The target is a DUF192 domain-containing protein from Stenotrophomonas, possibly one domain of a longer chain. The site combines a helical patch, a short strand and loops with exposed hydrophobic side chains.

Target sequence: MQRLALYRQGHCLLADVGHARRWHQRARGLLLRAPLQPGQGLLIEPCASVHTCFMGYALDLVFLDRAQRVLGWRENLPPWRAAGLRGAHATLELPAGSLIGLGLQIGQALHWQPSPPAPSTDATDMETP

Starting binder, a 74-residue minibinder: PEEFEPEQVEERSRVYRELRRIMQRRLLKAMEELMREEEEMSDDEAFEYIRRAEREMFRLFERVMRRLAEEEED

The predicted pose of the binder on its target:
């Protein structure tokens, strides 16, 4: 599964977003796996709706059109629910609470770039900002 | 039908977890079976099949939980 990063004005907003395009990747999403960590997400494309049935955690969702423009979102969708948006082409799944920090607006185009592979596994950089 | 409070009793939480595990396993099994078929099914057709299976299990879950609530009243 390809990994994507979301940038805005040179800042990385989401560093590790799976791009689920094959049916089994789209079906596996978050419904059958452990929760996403902060900064992670899953872009399901094509997909106009998702459910949290059988999940033990809540999600934030963003619905996108074919041009990756924000059509709408849903914050804190609890387990055992469904959400969708007519006209959506893709659905971005995020950990609950992620949308608060993103400042998305309706009509905003999201710009994706391939996530670079992790350059090393020897730990996070200890350098102070 | 009876209303379910957000702070459901612990017994309902356990039923939720067990049903979730059972239905998750069935979904994973259905996905494995589709992958073994290796048929000319399009990605959208295979995805929709799984989405349909999810909806059926959700309907079954609701029926089970409703039936349990009705039995509790009696």
């Amino acid at each position: 599964m390809q990994r994507l990063a979301l940038y805005r004005q040179g800042h990385c907003l989401l560093a590790d977003v799976g791009h689920a395009r094959r049916w089994h990747q789209r079906a596996r999403g978050l419904l059958l796996r452990a929760p996403l960590q902060p900064g992670q997400g899953l872009l399901i494309e094509p997909c106009a709706s998702v459910h949290t049935c059988f999940m033990g955690y809540a999600l934030d969702l963003v619905f996108l059109d074919r041009a990756q423009r924000v059509l709408g979102w849903r914050e804190n969708l609890p387990p055992w629910r469904a959400a969708g948006l007519r006209g959506a082409h893709a659905t971005l799944e995020l950990p609950a609470g992620s949308l608060i920090g993103l400042g998305l607006q309706i009509g905003q185009a999201l710009h994706w770039q391939p996530s670079p592979p992790a350059p090393s596994t020897d730990a996070t950089d200890m350098e102070t900002p | 039908p009876e209303e379910f409070e957000p702070e459901q009793v612990e017994e309902r939480s356990r039923v939720y977890r067990e049903l979730r595990r059972i239905m998750q396993r069935r979904l994973l099994k259905a996905m494995e079976e589709l992958m073994r078929e290796e048929e000319e099914m399009s990605d959208d057709e295979a995805f929709e099949y799984i989405r349909r299976a999810e909806r059926e299990m959700f309907r079954l879950f609701e029926r089970v939980m409703r039936r349990l609530a009705e039995e509790e009243e009696d």

On the target, the helical patch includes W23, H24, R26, A27 and R28, the strand runs from S49 to H51, and the loops supply L31, L32, C53 to G56 and W80. The binder meets them with two helices. All structures and binding effects here are computational predictions, not measurements. Each trial edits the incumbent, meaning the best design so far.

## Trial 1: A46K, F47Y

With A46K and F47Y, predicted binding improves, and both edits carry forward. On the binder's second helix, K46 lies against target W23 as the alanine did. Y47 keeps the phenylalanine's contacts with target W23, R26 and A27 but leaves C47. Elsewhere, binder E54 reaches target F54, while binder D43 loses its hydrogen bond to the target W23 backbone. Lysine's longer chain may cover the indole better, but neither edit is tested alone.

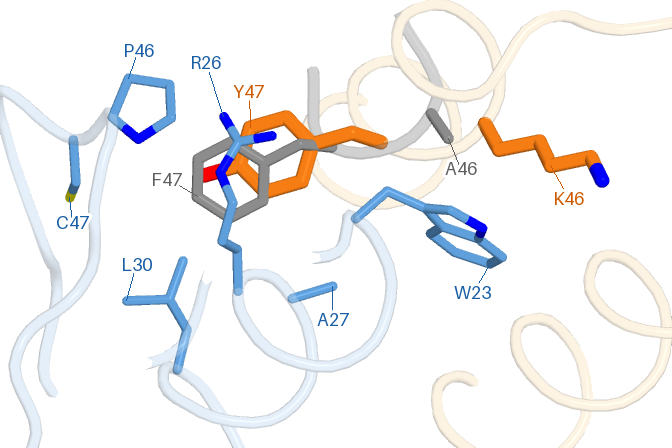
F47Y and A46K near target W23, R26 and A27, with old side chains gray, new ones orange and target residues blue. Dashes in these pictures mark polar contacts in a single prediction; a bond that most other predictions lack is treated as absent in the text.

## Trial 2: L34F

The predicted outcome of L34F is a large loss of binding. Binder L34, on the first helix, rests against target W23, and the variant has no reliable bound structure. A rigid phenyl ring probably doesn't fit where leucine does, however attractive pairing two aromatics may sound.

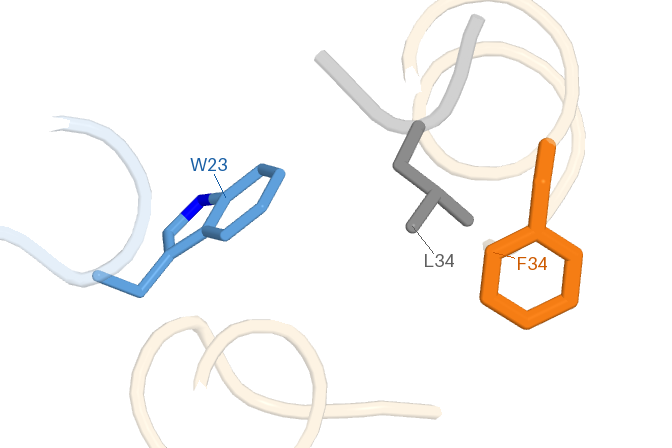
L34F beside target W23, overlaid on the incumbent's pose.

## Trial 3: L28H, D43Y, F61W

The L28H, D43Y and F61W variant is expected to be far less able to bind. In the incumbent, these positions touch target L31, W23 and W80 respectively; afterwards the binder cannot be placed with confidence. Histidine adds polarity to a hydrophobic contact and the other edits add bulk, so any of them could be responsible.

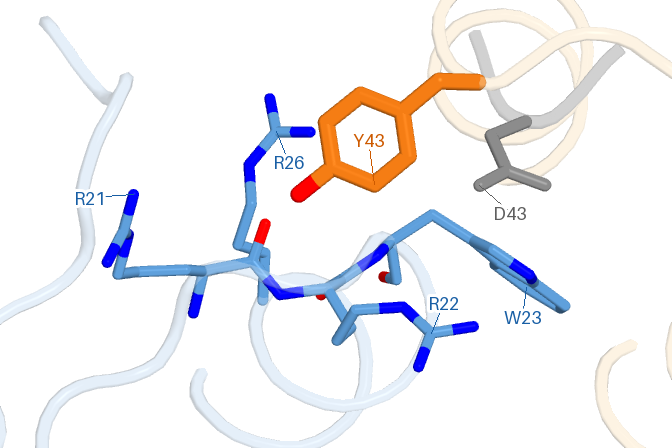
D43Y near target R22, W23 and R26, overlaid on the incumbent's pose.

## Trial 4: M35Y, E54Y

With M35Y and E54Y, modelled binding deteriorates sharply. Binder M35 lies against target W23 and H24, while binder E54 hydrogen-bonds to target H51 and touches F54. Two flexible chains become broad rings, and no dependable complex emerges. Crowding is a plausible cause at either position.

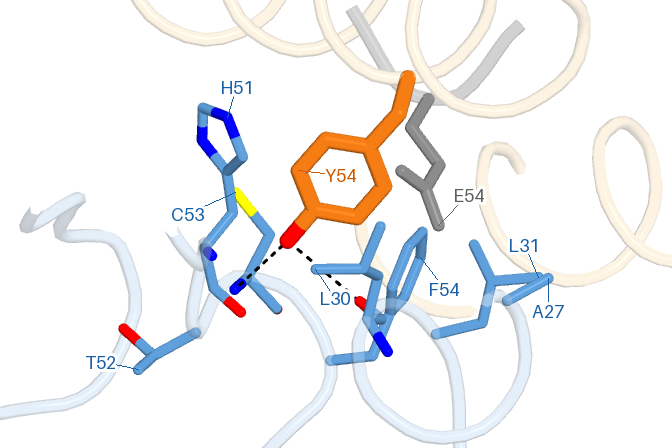
E54Y near target H51, C53 and F54.

## Trial 5: M23R, R25S, F58L

The computed outcome of M23R, R25S and F58L is a large loss of binding, with the docking left uncertain. Binder M23 had covered target F54, binder F58 had met target C53 and W80, and binder R25 had no stable partner. Putting a charge against target F54 is the likeliest problem, though that edit isn't isolated.

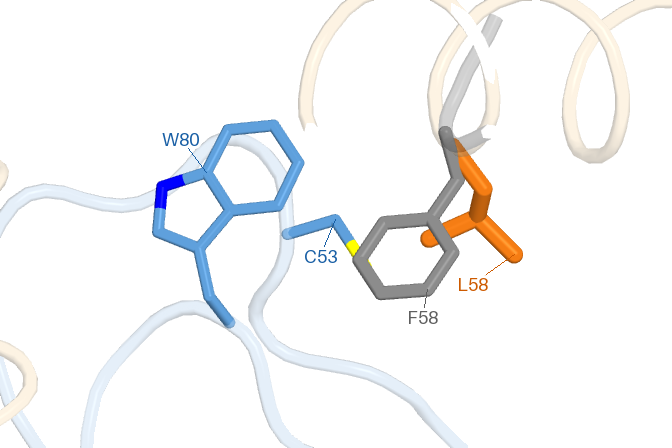
F58L near target C53 and W80, overlaid on the incumbent's pose.

## Trial 6: L28Y, M35S, Y47W

L28Y, M35S and Y47W are predicted to leave the binder much less able to bind, with no trustworthy placement. Serine shortens the side chain that reached target W23 and H24. The other edits enlarge those meeting target L31 and the W23, R26 and A27 patch. The variant may leave a gap in one place while crowding another.

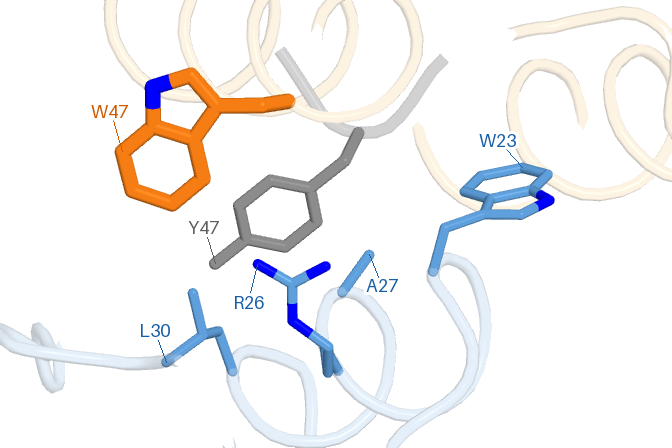
Y47W near target W23, R26 and A27, overlaid on the incumbent's pose.

## Trial 7: R25Y

With R25Y, predicted binding is essentially unchanged, so the incumbent stays. Neither arginine nor tyrosine makes a lasting target contact from this first-helix position, which probably explains why such different chemistry matters so little here.

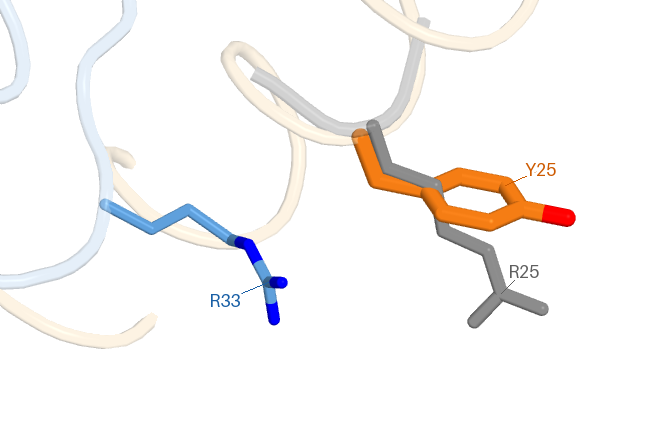
R25Y near target R33.

## Trial 8: R20L, R25G, D43Y

The modelled outcome of R20L, R25G and D43Y is a steep loss of binding, and the bound arrangement becomes uncertain. Binder R20 had stretched along target F54, M55 and G56, and leucine lacks its reach and hydrogen-bond donors. Glycine may destabilize the first helix. D43Y, next to target W23, appears in a second heavy loss, but again in company.

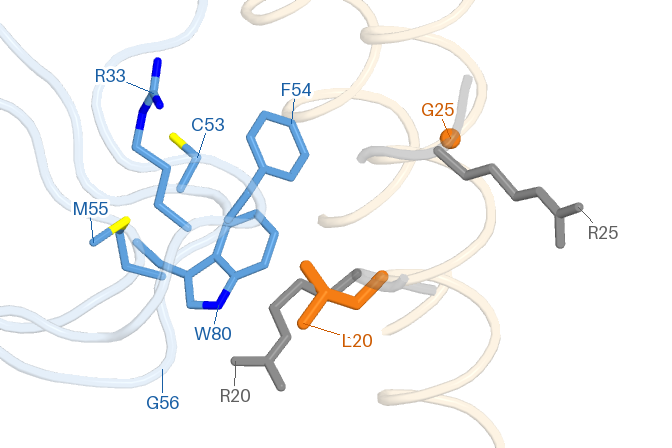
R20L and R25G with target R33, F54, M55, G56 and W80.

## Trial 9: R20F, M31N

The R20F and M31N variant is expected to be less able to bind. Binder F20 keeps target F54 and M55 and trades G56 for W80. Binder N31 hydrogen-bonds to the target H24 backbone but gives up methionine's contacts with A27 and R28. Binder L27 and L28 also lose target L31, and binder Y47 loses target W23. The new hydrogen bond apparently doesn't repay the lost packing, though the edits can't be separated.

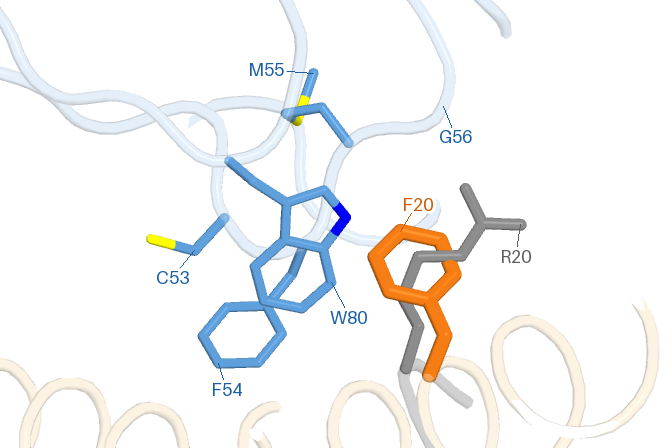
R20F near target F54, M55 and W80.

## Trial 10: F58A

With F58A, computed binding improves, and the variant becomes the incumbent. On the second helix, alanine keeps target C53 but loses the phenylalanine's contact with W80, and binder L28 slips off target L31. The contacts alone don't explain the gain. The ring may have been too large for comfortable seating, and alanine also favors a helix. Either way, this edit earns the credit by itself.

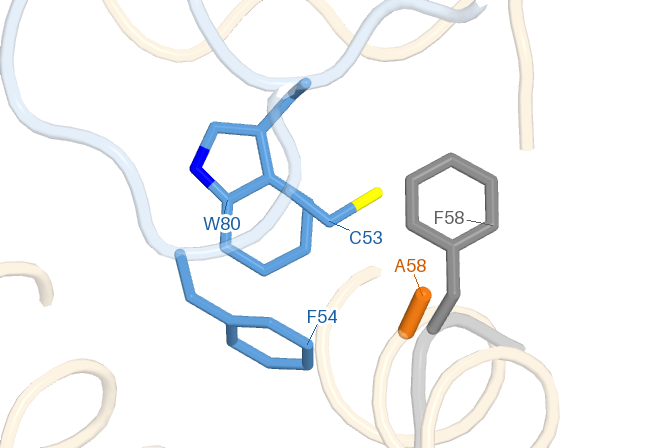
F58A near target C53, F54 and W80.

## Trial 11: M31I, E54L

The predicted outcome of M31I and E54L is a gain in binding, and both are kept. Binder I31 adds target W23 and H24 to methionine's A27 and R28. Binder L54 gives up glutamate's hydrogen bond to target H51 but nestles among L30, H51, C53 and F54. Binder R20 shifts its hydrogen bond from the target M55 backbone to that of F54, and binder Q24 gains one to the target L31 backbone.

Compact aliphatic chains seem to suit both spots, which would fit the earlier losses involving polar N31 and bulky Y54. How the two edits share the gain is unknown.

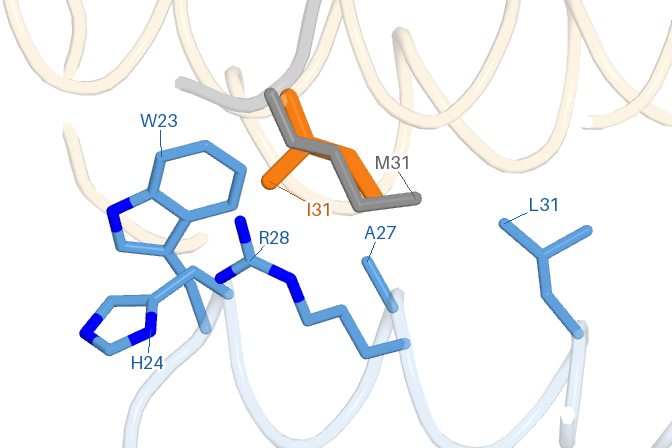
M31I among target W23, H24, A27 and R28.

## Trial 12: Y16R, L27K, R51E

Y16R, L27K and R51E are expected to leave the binder far less able to bind, and no credible complex is found. Binder Y16 had hydrogen-bonded to target W80, binder L27 had touched target L31 and F54, and binder R51 had hydrogen-bonded to target S49, including its backbone. Lysine brings charge into a greasy patch, and glutamate cannot replace arginine as a donor. Each edit is a reasonable suspect.

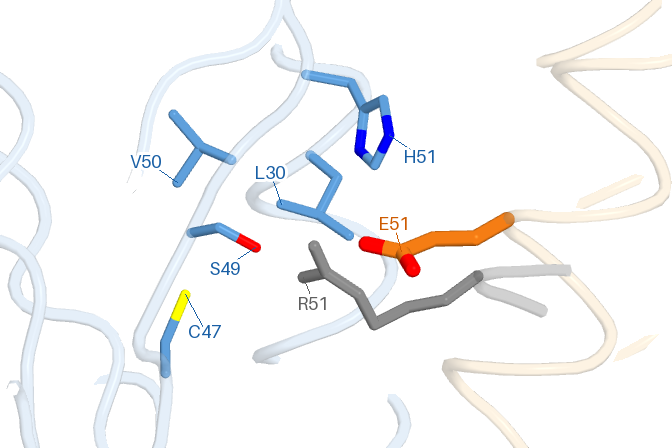
R51E near target L30, S49 and H51, overlaid on the incumbent's pose.

## Trial 13: D44Q, Y47V

With D44Q and Y47V, predicted binding deteriorates badly, leaving the binder's position unresolved. Binder D44 has no persistent contact in the incumbent, whereas binder Y47 spans target R26, A27 and L30. Valine is much shorter and less suited to a helix, so suspicion falls mainly on Y47V.

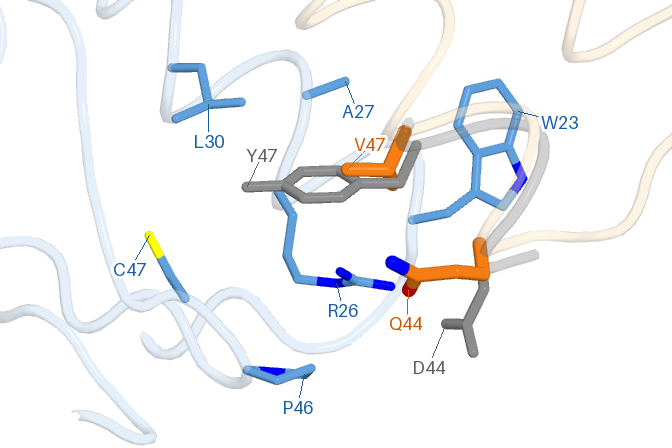
Y47V and D44Q near target W23, R26, A27 and L30.

## Trial 14: M23L, Y47R

The modelled outcome of M23L and Y47R is a large loss of binding, without a convincing bound structure. Arginine at binder 47 would put positive charge beside target R26. Leucine at binder 23 stays hydrophobic but may not follow target F54 as methionine does. Repulsion is the simpler explanation, though unproven.

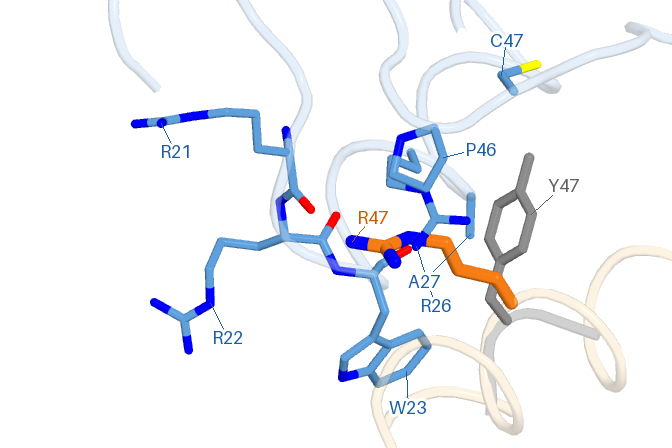
Y47R near target W23, R26 and A27, overlaid on the incumbent's pose.

## Trial 15: R21I, R25Y, E62H

The R21I, R25Y and E62H variant is predicted to be better able to bind, and all three edits carry forward. None of the old residues had a consistent partner. Now binder Y25 lies against target L32, binder I21 just grazes it, and binder H62 meets target W80. Binder Q24 moves its hydrogen bond from the target L31 backbone to that of L32, while binder L27 loses target L31.

The interface seems to spread over hydrophobic surface at its edges. R25Y alone was neutral on an earlier incumbent, so any benefit from it probably depends on other edits.

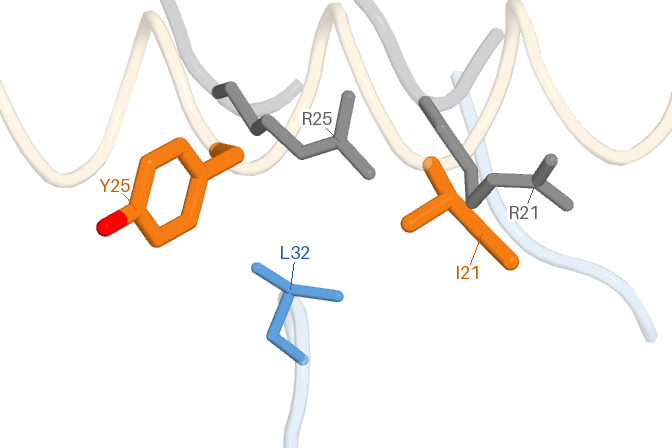
R25Y and R21I beside target L32.

## Trial 16: K29R

With K29R, computed binding stays about the same, and the edit is not kept. This first-helix position remains positively charged and holds no target contact with either residue. Binder I21 settles against target L32, with no evident benefit.

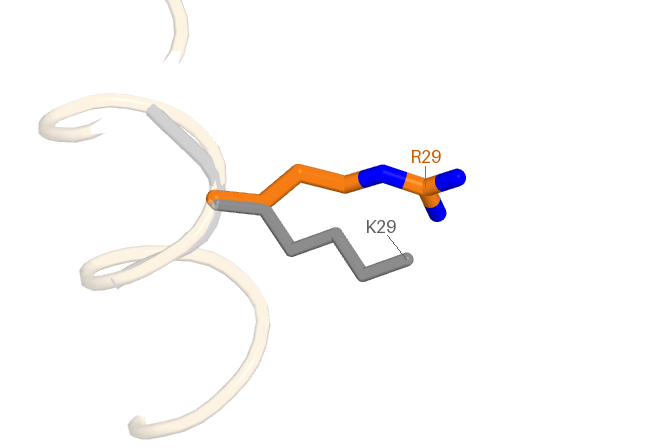
K29R, with no target residue close enough to draw.

## The resulting design

The best design is the one from trial 15: PEEFEPEQVEERSRVYRELRIIMQYRLLKAIEELMREEEEMSDDEKYEYIRRALREMARLFHRVMRRLAEEEED

It carries R21I, R25Y, M31I, A46K, F47Y, E54L, F58A and E62H. Its predicted binding is far better than the starting binder's, and its interface is modelled with confidence.

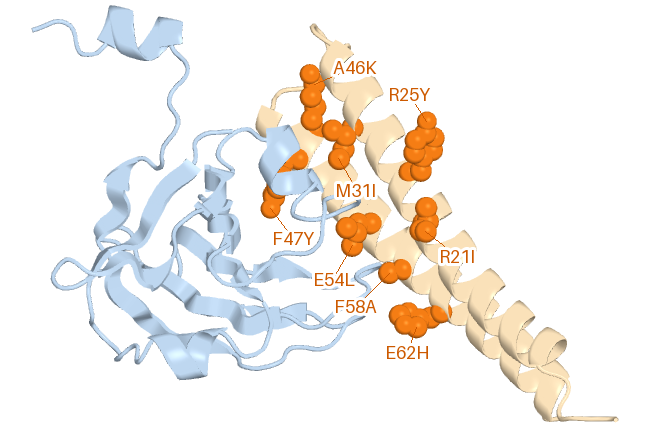
The whole final complex, with the target pale blue, the binder pale orange and side chains that differ from the start as orange spheres.

## What this target wants

Around target W23 and its helix, the predictions favor aliphatic side chains at binder I31, L34 and M35, with binder D43 and K46 alongside and Y47 against target R26 and A27. Avoid phenylalanine at binder 34. Variants with tryptophan, valine or arginine at binder 47, or tyrosine at binder 43, all fare badly, though always with other edits.

Around target C53, F54 and W80, they favor a nonpolar face of binder M23, L27, L54, M57 and F61, with a small residue at 58. In the final model, that alanine touches all three target residues. Charge at binder 23 or 27 looks risky.

The favored design also keeps hydrogen bonds from binder Y16 to target W80, binder R20 and Q24 to the target's loop backbone, and binder R51 to target S49. At the edges, rings at binder 25 and 62 cover target L32 and W80. Overall, the predictions favor well-fitted hydrophobic contact, with added bulk at the rim and little in the core.